The surface that the binder covered on its target, an antibiotic biosynthesis monooxygenase from Bacillaceae, was formed by helices, strands and the loops around them. It offered many aromatic and aliphatic side chains, interspersed with lysines and other polar residues.

Target sequence: MNIYLTSGTYDYLGKKYESKFSNETLLLMQEEASDRAILLHESQAPSFFQEPRSYDILFSYGMLENKGFITMNHIPVSEENKPVFEHKMMKYFTSIPNKTMTAIRFLRPAKGDTYILFCLWEEKANYIKWKQHEANVEAPIGKSNEKSWNSSQHSIFNGKPYFVQLTIPNEEKA

The starting design was a helical minibinder of 71 residues that met this surface mainly through its second and third helices.

Starting sequence: MTEGEAFADRFEAELAAVTPEQFLATLIKWAEEGTDLIRERLGPDSDESRRLVDRMADIIIAKLDTPEFDN

All structures and binding outcomes described here were computed, and none was measured. Each round tested one replacement in the template, meaning the best design up to that point.

In the first round, once binder Leu64 had been changed to Tyr, predicted affinity was far lower. Leu64, in helix 3, had rested against target Lys88, Met89 and Tyr92. The variant could not be placed reliably on the target, so its contacts were unknown, but the larger, rigid ring may not have fitted a space suited to leucine. The starting design remained the template.

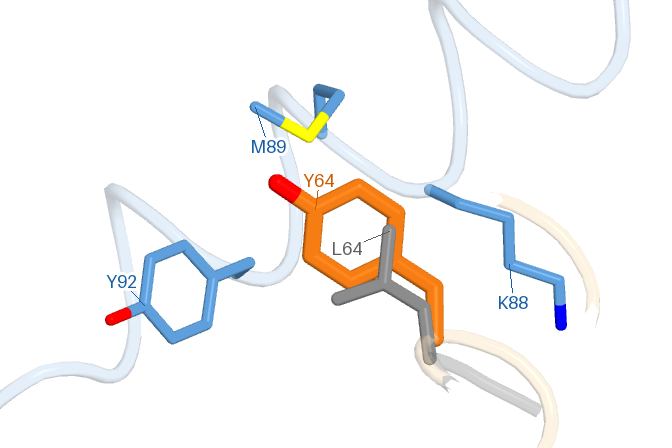
Leu64 to Tyr is overlaid on the earlier design's pose, with the old side chain in gray, the new one in orange and target Lys88, Met89 and Tyr92 in blue. Throughout, dashed lines are the polar contacts of just the one model drawn; some don't hold up in repeat predictions, and the text doesn't count them.

With Asp65 to Asn, also in helix 3, the modelled association seemed to improve. The aspartate had formed a salt bridge with target Lys88, whereas the neutral amide only grazed Val84 and Lys88. The binder shifted, however: its Leu24 gained a backbone hydrogen bond to target Tyr92 and contact with Met101, and its Lys29 reached target Lys131. This repositioning plausibly outweighed the lost charge pair, and the variant became the template.

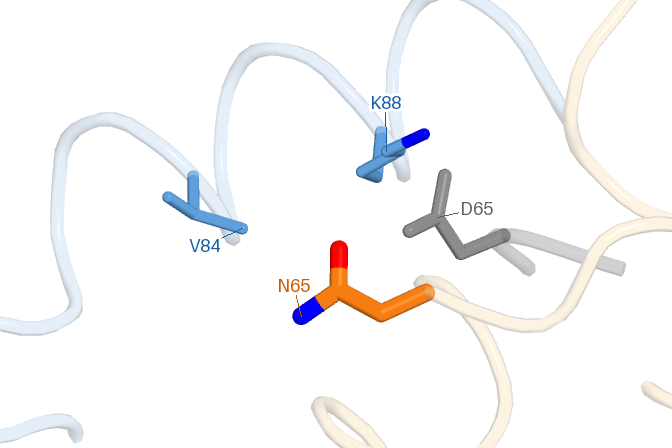
Asp65 to Asn is shown with target Val84 and Lys88.

With Asp54 to Arg applied in helix 3, binding was predicted to be enhanced. The aspartate had only brushed target Pro76, and the arginine lay just as lightly against Pro76 and Ser78, while binder Lys29 gained contact with target Val137. These small changes did not clearly explain the gain, although a positive charge may have suited this region better than a negative one. Arg54 was carried forward.

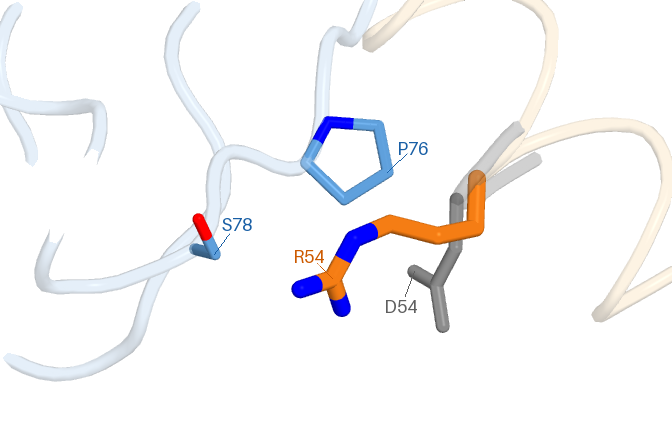
Asp54 to Arg is shown beside target Pro76 and Ser78.

The binder with Glu33 to Leu, in helix 2, was a comparable hit to the template in the predictions. The glutamate's salt bridge with target Lys143 disappeared, and the leucine found no lasting partner. The bridge had apparently contributed little, as is common when water competes for the charges. The template kept Glu33.

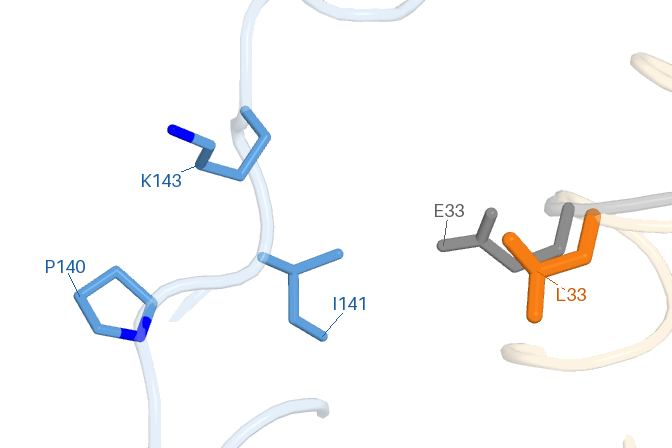
Glu33 to Leu appears with target Pro140, Ile141 and Lys143.

Once Ile28 to Phe was in the sequence, computed affinity was higher. From helix 2, the isoleucine had touched target Tyr127, Trp130 and Phe163. The phenylalanine kept these aromatic neighbours and also reached Asn73, Leu117, Cys119 and Trp121 in the target's strands. It probably filled a largely hydrophobic pocket more completely, enough to offset the contacts that binder Leu24 and Lys29 lost with target Met101 and Val137, respectively. Phe28 joined the template.

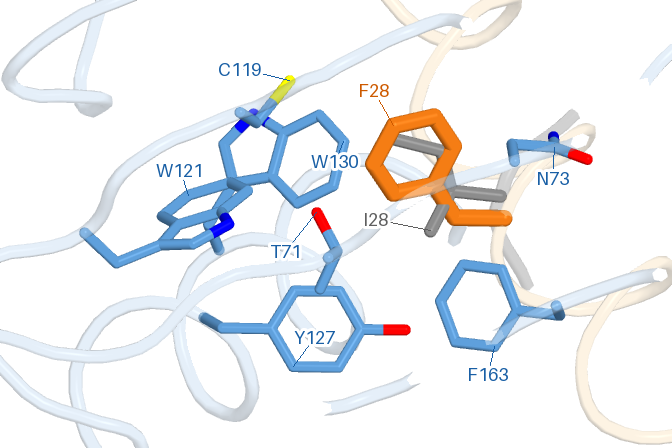
Ile28 to Phe is shown among target Thr71, Asn73, Cys119, Trp121, Tyr127, Trp130 and Phe163.

With Phe23 to Ile, in the same helix, the modelled association deteriorated sharply. The ring had lain against target Met89 and Tyr92, but the isoleucine reached only Tyr92. A salt bridge that binder Arg54 made with target Asp113 in the template was also lost. The shorter, branched side chain seemed unable to span this hydrophobic patch, and Phe23 was retained.

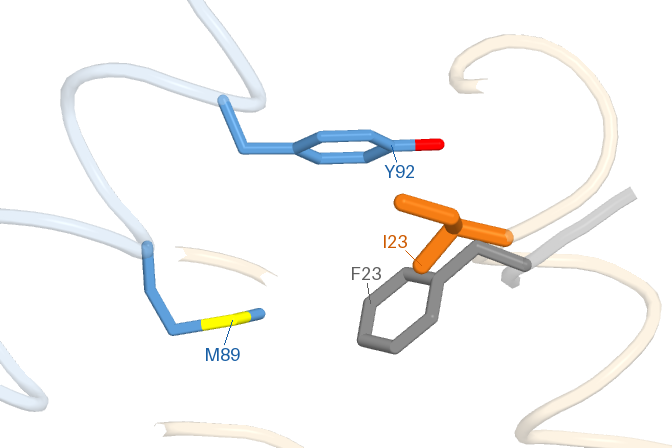
Phe23 to Ile is shown against target Met89 and Tyr92.

With Lys29 to Thr applied in helix 2, binding was expected to be maintained. Both side chains leaned on target Lys131. Elsewhere, binder Glu14, Glu33 and Arg39 picked up contacts with target Val137, Pro140 and Gln153, respectively, while binder Pro44 parted from target Phe157. These adjustments apparently had little net value, and the replacement was not adopted.

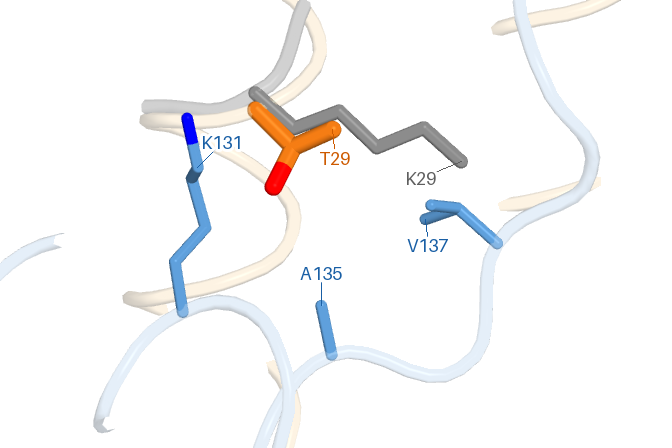
Lys29 to Thr appears with target Lys131, Ala135 and Val137.

The binder carrying Ala31 to Gly was computed to be on a par with the template. The alanine, in helix 2, had sat against target Tyr162 and Phe163, which the glycine scarcely reached. A new contact between binder Ala57 and target Pro76 may have compensated for the missing methyl group. Ala31 stayed in place.

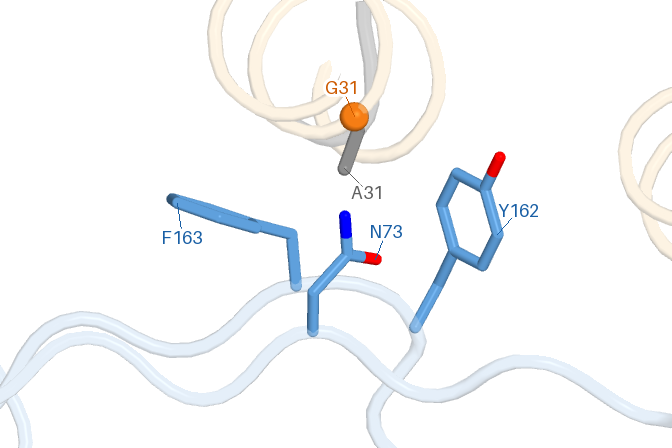
Ala31 to Gly is shown near target Asn73, Tyr162 and Phe163.

In the next round, once Lys29 had been changed to Leu, predicted affinity was essentially unchanged. Leucine met target Lys131, as lysine and threonine had done. Since charged, polar and hydrophobic side chains all served about equally, this helix 2 contact probably depended little on their chemistry. The template kept its lysine.

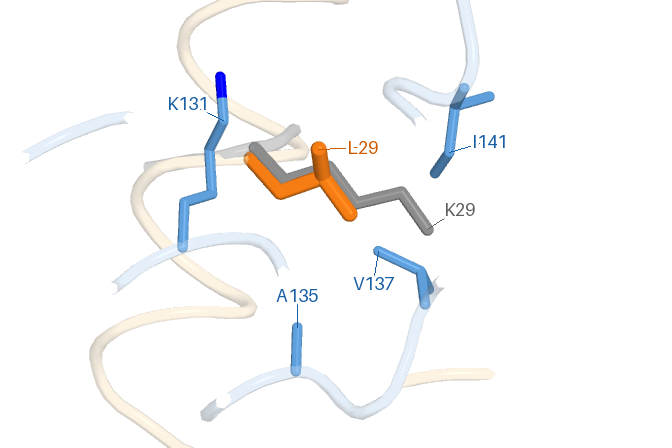
Lys29 to Leu is shown with target Lys131, Ala135, Val137 and Ile141.

With Leu37 to Phe, further along helix 2, the modelled association seemed to hold. Neither side chain made a persistent contact with the target, so the added ring presumably had nothing to bury itself against. The replacement was set aside.

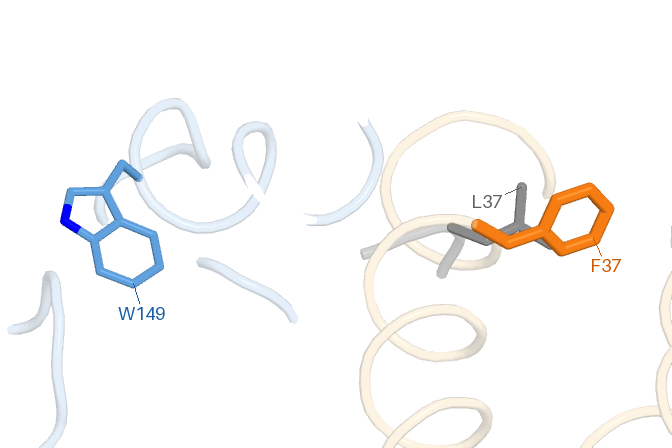
Leu37 to Phe appears with target Trp149.

With Val53 to Ile applied in helix 3, predicted binding stayed about level. Both residues rested on target Pro76 and Tyr162. The site seemed to accept either branched hydrophobic side chain without rewarding the extra carbon, and Val53 remained.

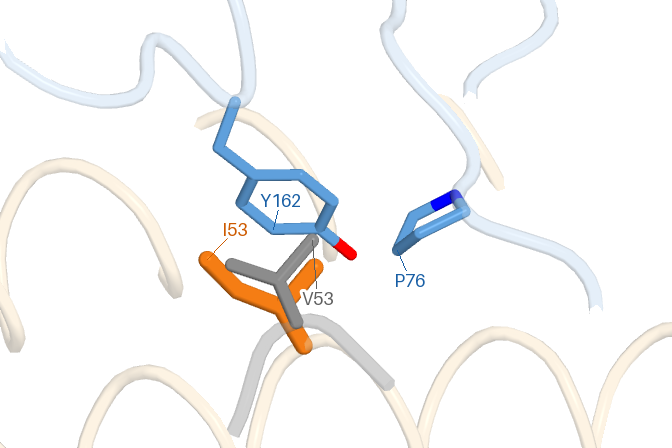
Val53 to Ile is shown beside target Pro76 and Tyr162.

The binder with Asp70 to Asn, in the C-terminal loop, was predicted to be comparable to the template. The aspartate had made a salt bridge with target Lys88 and a backbone hydrogen bond to Lys91, whereas the asparagine merely skimmed Lys91. Polar links so near a chain end may have been worth little, or the contact gained between binder Ala57 and target Pro76 may have balanced their loss. Asp70 was kept.

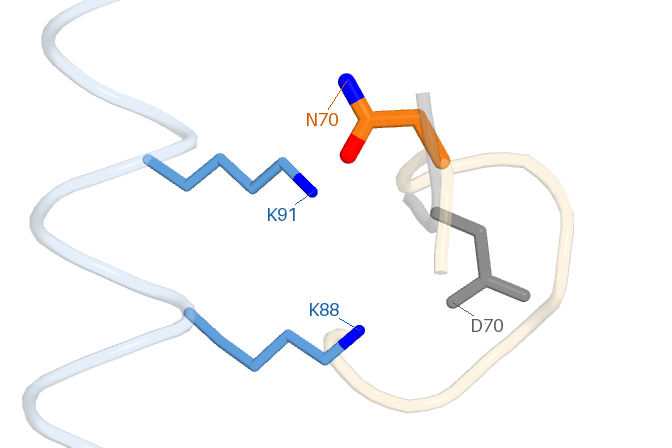
Asp70 to Asn is shown with target Lys88 and Lys91.

Once Arg39 to Glu was introduced in helix 2, computed affinity was much the same. The arginine had lain along target His154 and Phe157. The glutamate met Lys160 instead, and binder Pro44 lost its contact with target Phe157. Tolerance of a charge reversal suggested that this target loop made few specific demands here, and the template was left as it was.

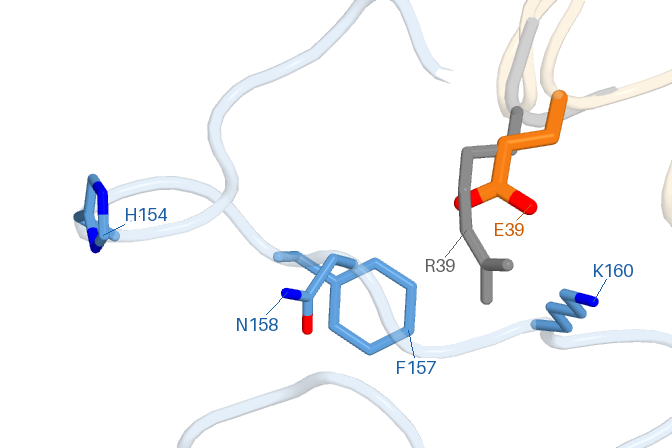
Arg39 to Glu appears among target His154, Phe157, Asn158 and Lys160.

With Glu40 to Gln at the neighbouring position, the modelled association appeared to hold steady. Contact with target Trp149 gave way to glancing approaches to Asn145 and Lys147. Neither the charge nor the tryptophan contact seemed essential, and the replacement was not carried forward.

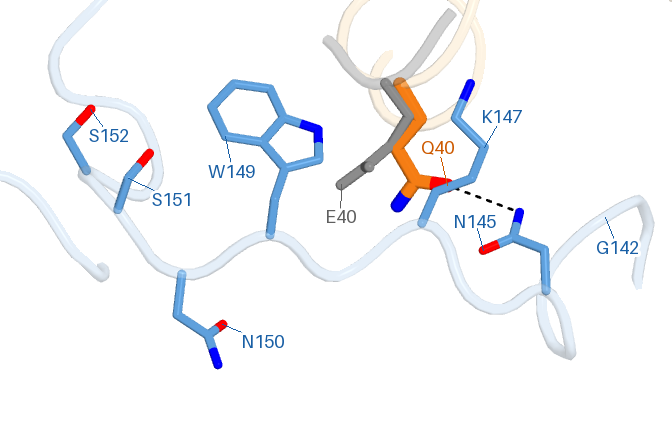
Glu40 to Gln is shown with nearby target residues, including Asn145, Lys147 and Trp149.

With Asp45 to Glu applied in the loop between helices 2 and 3, binding was predicted to be maintained. The aspartate had only just reached target Gly159, and the longer glutamate brushed Asn158 and Gly159. The same charge in a similarly marginal position probably changed little, and Asp45 stayed.

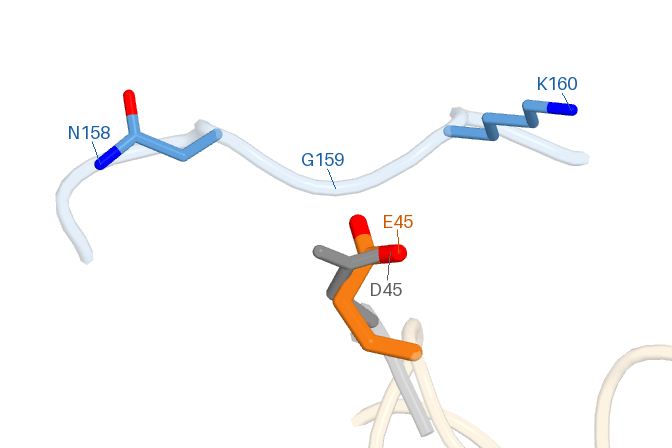
Asp45 to Glu is shown near target Asn158, Gly159 and Lys160.

The best design of the series therefore combined Asp65 to Asn, Asp54 to Arg and Ile28 to Phe. It was predicted to bind far better than the starting design, and its interface was modelled with confidence.

Final sequence: MTEGEAFADRFEAELAAVTPEQFLATLFKWAEEGTDLIRERLGPDSDESRRLVRRMADIIIAKLNTPEFDN

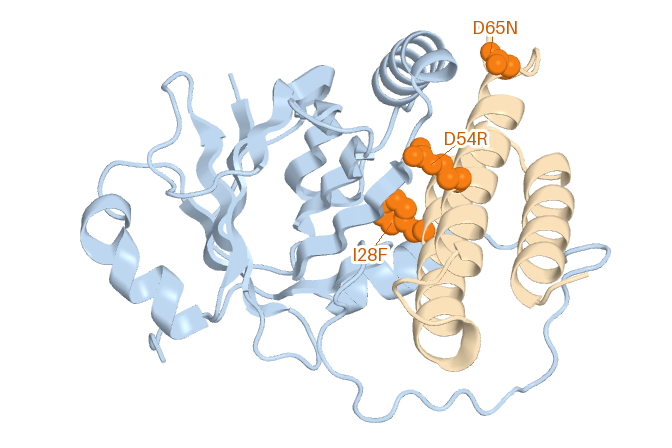
The final complex is shown with the target in pale blue, the binder in pale orange and the replaced side chains Phe28, Arg54 and Asn65 as orange spheres.

Taken together, the predictions favored a binder built around well-fitted hydrophobic side chains. Position 28 did better with phenylalanine than with isoleucine in the pocket lined by target Trp121, Tyr127, Trp130 and Phe163. The patch around target Met89 and Tyr92 called for phenylalanine at binder position 23 and leucine at position 64. Binder Leu24 and Ile61 added hydrophobic packing, and Glu32 made polar bonds to target Tyr127, Lys131 and Gln165, although none of these was varied.

Among the binder's polar positions, the predictions preferred arginine at 54, within reach of target Asp113, and neutral asparagine at 65. The replacements tried at 29, 31, 33, 37, 39, 40, 45, 53 and 70 made little difference, even when they removed a salt bridge. The choices to avoid were aspartate at 54 or 65 and, above all, a poor fit against target Met89 and Tyr92, whether from the smaller isoleucine at position 23 or the bulkier tyrosine at position 64.